A protein surface that mixes charged, polar and hydrophobic side chains sets a binder a difficult problem: it must cover the greasy parts without stripping water from polar groups that it cannot partner. The site studied here, on a CRM domain-containing protein, was such a surface, made up of one face of a helix, a neighboring strand and a stretch of loop. A helical minibinder of 64 residues was varied against it.

The target sequence was: MLTGKQKRFLRAKAHHLKPIFQVGKDGVNENMLTQVSEALEKRELIKVNVLQNCLEDKEDVAEQLVNGTNAELVQIIGATIVLYRESEEHKTIELP

The starting binder was: NEYVRYFADYATYLSLLIRDTRRVVERYAGSPRGRRAERFLAYLREEKRGARADLRRAEEKAAQ

Backbone model:
């Protein structure tokens, strides 16, 4: 479980990242959950963008991603969801 | 120092978002869009306070 200080550090670090996934009208599906989980293992910290044509609220999308990948929710800001999951094989981010 | 740079850049970004969000609050005052912007503004101000506190701590540690 991340501390508040750790989450703020991750939010600051994520500022320079670009989203690598987009959620559109089809929402979150099993294939996307698999791809997001693989990306979290590789990168630990990622951004997911919620497109204008998505019918679900960003909070609901975030909940599905968190539950489906066992990630930590770091931030929802604008159209972007920031997720963190410590890598099992490729730890690269040193948390405060 | 990397932590100083991360938090400084983030605080600057938040200041720009606050500025833009204040304009939305003013333009849409009294509407649902204005009320959503007010809530977002409150979130941004609290986030900036935290980022500046972390920046100060990082600066103190770098000076040791």
């Amino acid at each position: 479980m991340l501390t508040g200080k750790q989450k703020r550090f991750l939010r600051a670090k994520a500022h320079h990242l670009k989203p690598i996934f987009q959620v559109g009208k089809d929402g979150v599906n099993e294939n996307m959950l698999t791809q997001v989980s693989e990306a979290l293992e590789k990168r630990e910290l990622i951004k997911v963008n919620v497109l204008q044509n998505c019918l679900e609220d960003k909070e609901d999308v975030a909940e599905q991603l968190v539950n489906g990948t066992n990630a930590e929710l770091v931030q929802i800001i604008g159209a972007t969801i920031v997720l963190y999951r410590e890598s099992e094989e490729h730890k690269t981010i040193e948390l405060p | 120092n990397e932590y100083v740079r991360y938090f400084a850049d983030y605080a600057t970004y938040l200041s720009l978002l606050i500025r833009d969000t204040r304009r939305v609050v003013e333009r849409y005052a009294g509407s649902p869009r204005g009320r959503r912007a007010e809530r977002f503004l409150a979130y941004l101000r609290e986030e900036k306070r935290g980022a500046r506190a972390d920046l100060r701590r990082a600066e103190e540690k770098a000076a040791q």

Every structure and binding outcome described here was computed, and none was measured. Each mutant was made from the best design up to that point, called the parent, and compared with it.

The first mutant carried F40K, which put a positive charge in place of an aromatic ring on the binder's second helix. The starting design could not be placed reliably on the target, so Phe40 had no identifiable partners. Relative to the parent, the swap did not appreciably alter the predicted association. Lys40 made no lasting contact with the target, and the parent was kept.

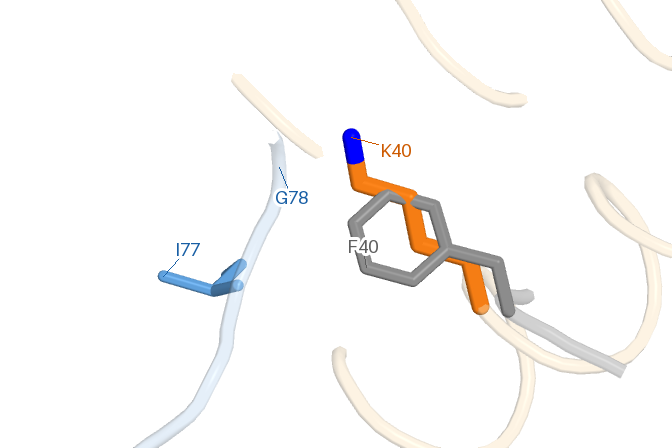
F40K near target Ile77 and Gly78, with the old side chain in gray, the new one in orange and the target's residues in blue. The close-ups each come from a single predicted structure, whose polar contacts are dashed; only those that persist from model to model count as bonds in the text.

Y10H exchanged a phenol on the binder's first helix for the smaller imidazole. What Tyr10 touched was likewise unknown. With Y10H in place, the binder was predicted to underperform the parent. Its position on the target remained uncertain, so no contact could account for the loss.

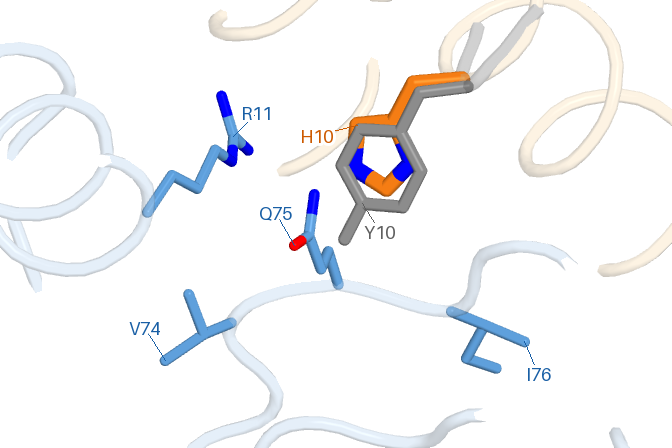
Y10H with target Arg11, Val74, Gln75 and Ile76, the parent overlaid on the mutant's pose.

Y10N replaced the same tyrosine with a short amide, and the change seemed to hurt the modelled binding. Again no dependable arrangement emerged. The loss of ring surface may have mattered, as may asparagine's poor fit to a helix.

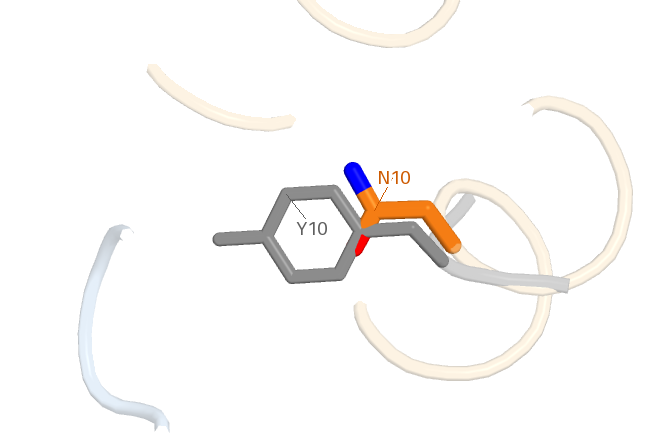
Y10N with the parent overlaid on the mutant's pose and no target residue near enough to draw.

D9Y turned the binder's neighboring aspartate, whose partners were also undefined, into a tyrosine. Following this swap, the binder was predicted to hold the target less tightly. A negative charge had gone and bulk had been added, but without a settled complex the two effects could not be told apart.

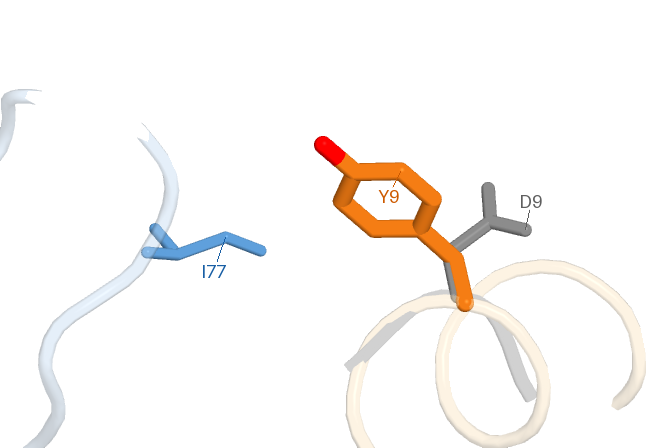
D9Y with target Ile77, the parent overlaid on the mutant's pose.

F7R substituted a long cation for the binder's Phe7, another first-helix residue without assignable contacts. With F7R, the binder was expected to bind less tightly. The mutant had no well-defined placement, although an extra arginine would plausibly be unwelcome near a helix already rich in basic residues.

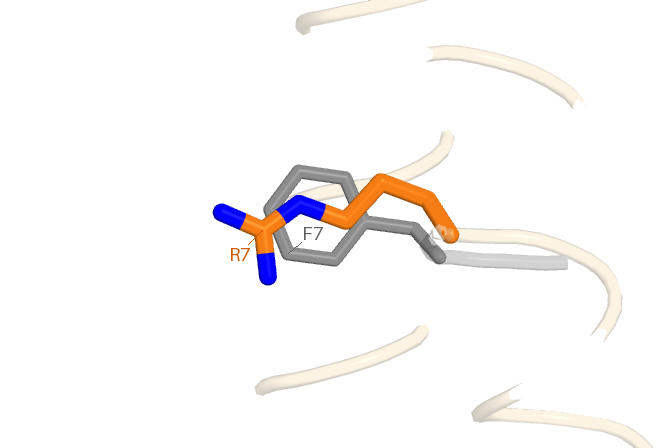
F7R with the parent overlaid on the mutant's pose and no target residue within drawing range.

Y10Q returned to the binder's Tyr10 with a longer amide, one that helices accommodate well. Relative to the parent, it weakened the computed association. The binding geometry was still unresolved, but the result suggested that poor helix formation was not the whole explanation for asparagine's effect.

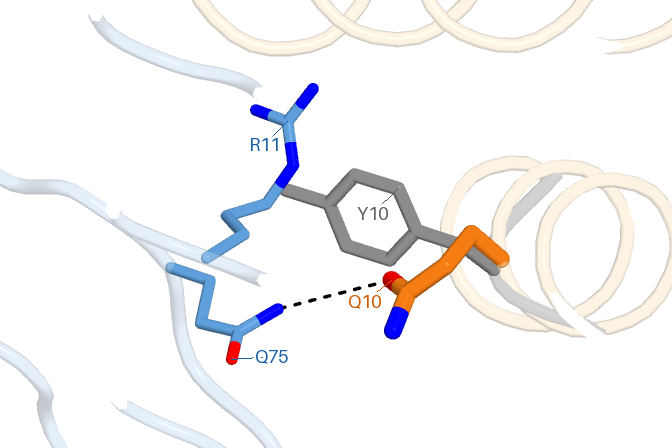
Y10Q with target Arg11 and Gln75, the parent overlaid on the mutant's pose.

G50I+D54R added a branched hydrocarbon and reversed a charge one turn away on the binder's second helix. Neither original residue had a known partner. With both swaps in place, the binder roughly matched the parent in the predictions. It still lacked a trustworthy position on the target, and neither swap was retained.

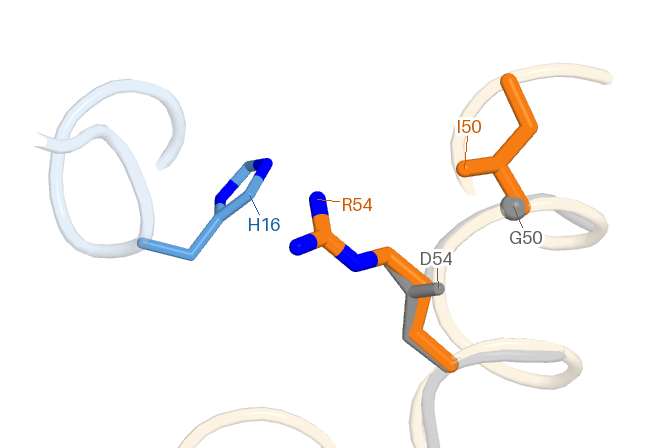
G50I+D54R with target His16, the parent overlaid on the mutant's pose.

Y10W gave the binder a larger aromatic group in place of Tyr10. The change appeared to hurt predicted binding, and there were no reliable contacts to explain why. Tyrosine had now been preferred to a smaller ring, a larger ring and two amides, which hinted that its particular shape mattered.

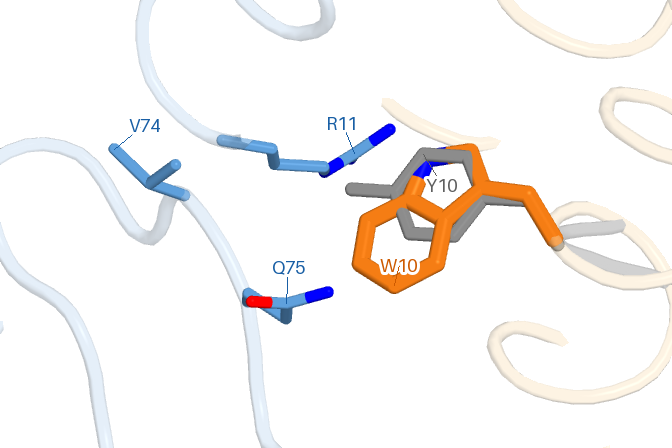
Y10W with target Arg11, Val74 and Gln75, the parent overlaid on the mutant's pose.

Y6A cut a different first-helix tyrosine, also without defined contacts, back to a methyl group. Following Y6A, the binder was predicted to bind more tightly, and this mutant became the parent. A definite complex now appeared, with Ala6 resting against target Phe9. The tyrosine had probably been too bulky to let the two helices meet, whereas alanine offered a small nonpolar surface that the target's ring could approach closely.

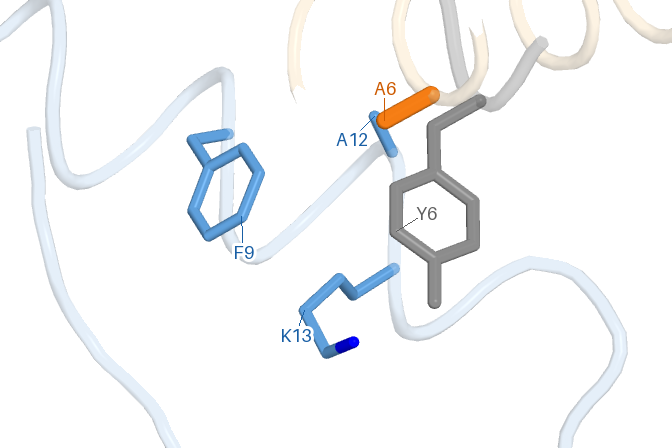
Y6A beside target Phe9, Ala12 and Lys13.

F7R was then made in the new parent, where the binder's Phe7 lay against target Arg8, Phe9 and Ala12. With this swap, the binder was expected to bind far less tightly. The defined complex was lost. The phenyl ring presumably suited a patch formed by another ring, a methyl group and the hydrocarbon stem of Arg8, while arginine would both pack less well and bring like charges together.

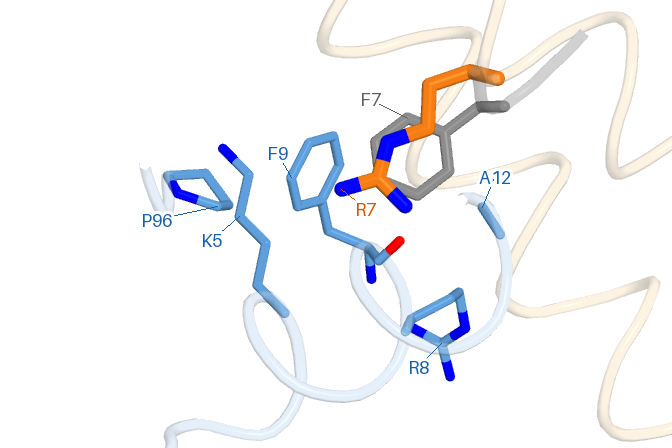
F7R laid onto the parent's pose, with target Lys5, Arg8, Phe9, Ala12 and Pro96.

R57E reversed a charge on the binder's second helix, where Arg57 had sat close to target Arg8. Relative to the parent, the swap greatly strengthened the predicted association, and it was carried forward with Y6A. Glu57 formed a salt bridge with target Lys5, and on the other helix the binder's Asp9 gained hydrogen bonds to target His15 and His16. One swap had apparently removed a repulsion and supplied an attraction, and the distant hydrogen bonds suggested that the whole binder had become better seated.

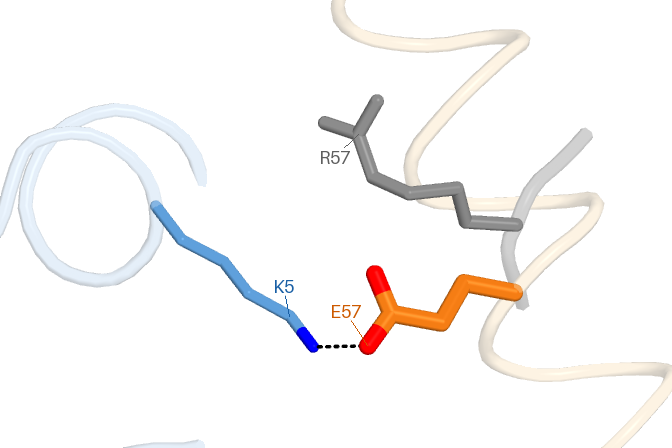
R57E beside target Lys5.

F7H+Y13R altered two aromatic residues of the binder's first helix. Phe7 had been in contact with target Arg8 and Phe9, and Tyr13 with target His15. With the pair in place, the modelled binder fell far short of the parent and could no longer be positioned with confidence. Histidine is smaller and more polar than phenylalanine, and arginine added positive charge near a basic surface, so either swap or both could have been responsible.

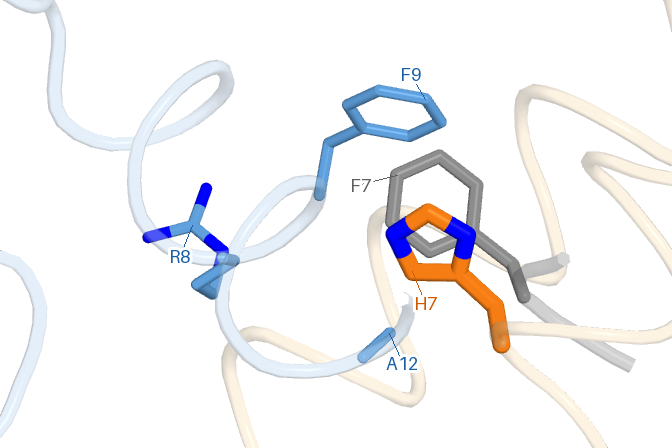
The F7H swap of the double mutant, with target Arg8, Phe9 and Ala12.

Y3N+D9L changed two other residues on that helix. The binder's Tyr3 had nestled among target Phe9, Leu95 and Pro96 while hydrogen bonding to the backbone of Glu94, and its Asp9 had engaged target His15 and His16. The change seemed to hurt predicted binding severely. Asn3 only grazed target Phe9 and Lys13, and Leu9 scarcely reached His15. The binder's Ala6, Phe7 and Tyr43 lost their respective contacts with target Phe9, Arg8 and Gln75, although its Glu47 gained packing against Arg8 and its Gly50 backbone a hydrogen bond to the same residue. The binder had probably shifted after losing two footholds, but the share of each swap could not be separated.

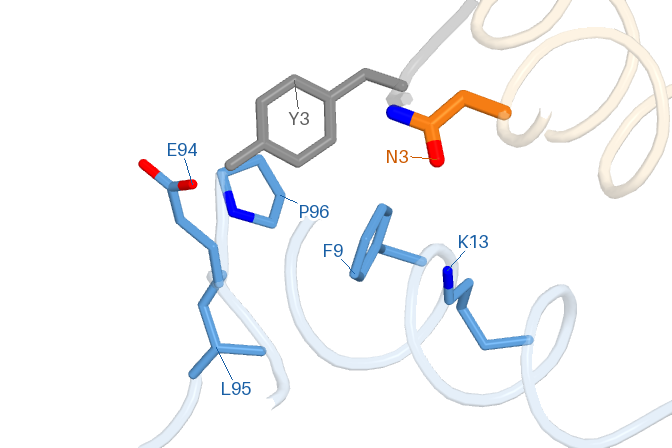
The Y3N swap of the double mutant, with target Phe9, Lys13, Glu94, Leu95 and Pro96.

F40L+E47D made two side chains on the binder's second helix smaller while preserving their character. Phe40 had leaned on target Ile77, and Glu47 had formed salt bridges with target Arg8 and Arg11. Following these swaps, the binder was predicted to bind more tightly, and both passed into the parent. Leu40 kept the contact with Ile77, while Asp47 kept both salt bridges and added a hydrogen bond from its backbone to Arg8. The binder's Glu2 and Tyr10 also gained packing against target Phe9 and Arg8, respectively. The smaller side chains may have allowed a closer fit, though neither swap was tested alone.

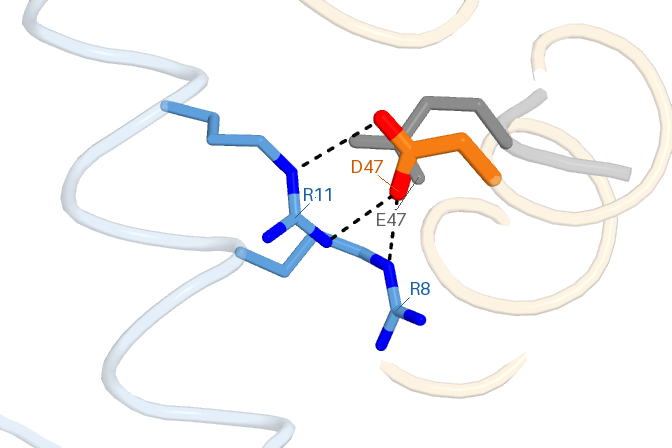
The E47D swap of the double mutant, with target Arg8 and Arg11.

Y3M placed a flexible hydrophobic chain where the binder's Tyr3 had touched target Phe9, Leu95 and Pro96 and bonded to the Glu94 backbone. With Y3M, the binder was expected to bind much less tightly. Met3 reached only Pro96, and the binder also lost the packing of Glu2 on Phe9 and the backbone hydrogen bond from Asp47 to Arg8. This single swap isolated the importance of position 3. Hydrophobicity alone seemed insufficient, probably because tyrosine's rigid ring spanned the target's helix and loop while its hydroxyl could secure the backbone.

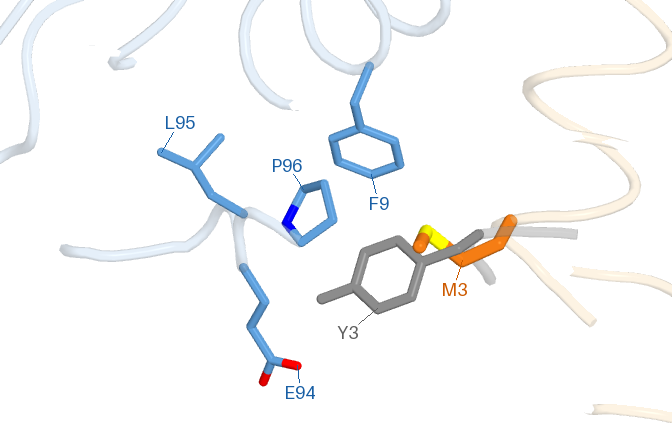
Y3M among target Phe9, Glu94, Leu95 and Pro96.

R19E reversed a charge farther along the binder's first helix, where Arg19 had no persistent partner on the target. The swap left the predicted association about as it was, and it was not kept. Glu19 found no partner either. Set beside R57E, this implied that the placement of a negative charge counted for more than the binder's net charge.

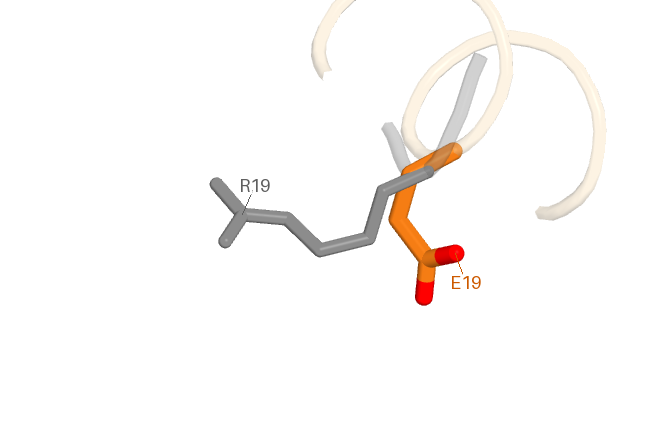
R19E, with no target residue close enough to be shown.

D47I put a branched hydrocarbon in place of the binder's aspartate that had paired with target Arg8 and Arg11. With D47I in place, the binder was predicted to perform far worse than the parent, and no reliable complex remained. Both glutamate and aspartate had bridged the two arginines. Isoleucine could not, and would likely have left their charges uncompensated at the interface.

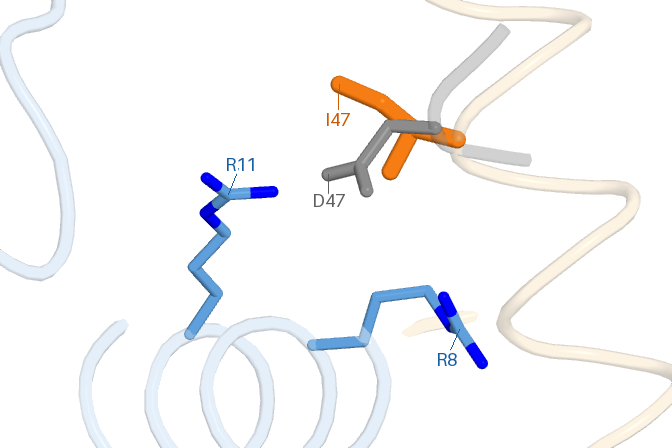
D47I beside target Arg8 and Arg11.

G50R introduced a long, basic side chain at the binder's Gly50, which had only brushed target Arg8. In the predictions, the change hurt binding greatly. Arg50 did pack against Arg8, but this put two positive charges side by side, and the binder's Asp47 lost both its salt bridge and its backbone hydrogen bond to that residue. The added contact had apparently displaced more valuable ones.

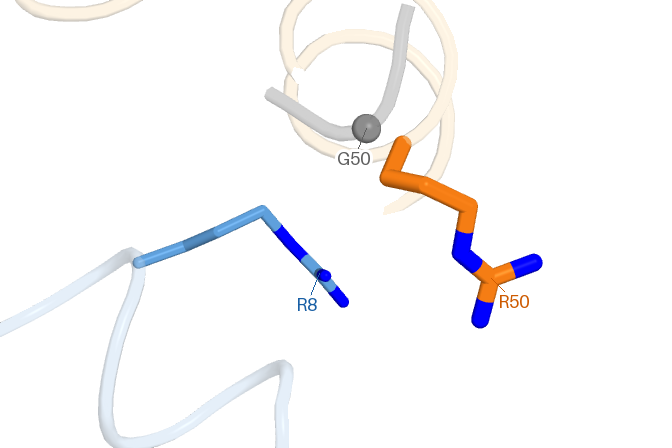
G50R beside target Arg8.

The best design overall therefore carried Y6A+F40L+E47D+R57E. It was predicted to bind far better than the starting design, and its interface was modelled with confidence.

Its sequence was: NEYVRAFADYATYLSLLIRDTRRVVERYAGSPRGRRAERLLAYLREDKRGARADLREAEEKAAQ

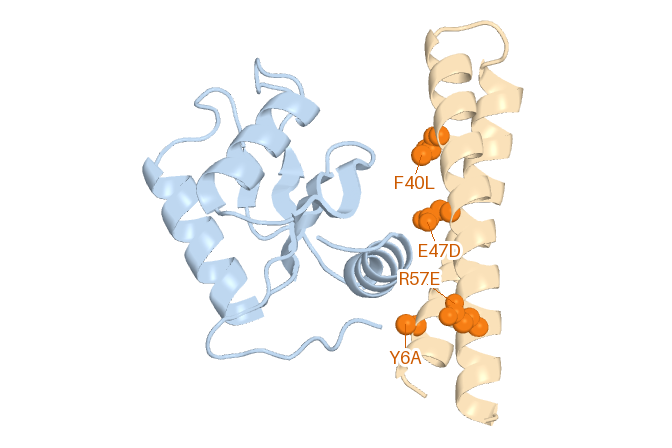
The final complex, with the target in pale blue, the binder in pale orange and the side chains that differ from the start as orange spheres.

The predictions favored a binder that divided the work between its two helices. On the first, they called for tyrosine at position 3 to join target Phe9 to the loop from Glu94 to Pro96, a small residue such as alanine at 6, and phenylalanine at 7 against target Lys5, Arg8 and Phe9. Tyrosine at 10, preferred to every substitute tried in the starting design, lay across target Arg8, Arg11, Ala12 and His15. The binder's Asp9 and Tyr13 met the target's histidines, and its Glu2 paired with target Lys13, although the separate worth of those contacts was less well established.

On the second helix, the predictions favored carboxylates directly opposite the target's cations: Asp47 facing Arg8 and Arg11, and Glu57 facing Lys5, with Asp54 adding a salt bridge to Arg8 that was never tested alone. Toward the target's strand, the nonpolar Leu40 covered Ile77 and Tyr43 hydrogen bonded to Gln75. The features to avoid, by the same predictions, were a bulky ring at position 6, replacement of the fitted aromatic rings at 3, 7 and 10, loss of the acid at 47, and arginine at 7, 50 or 57, where it would confront the target's Arg8.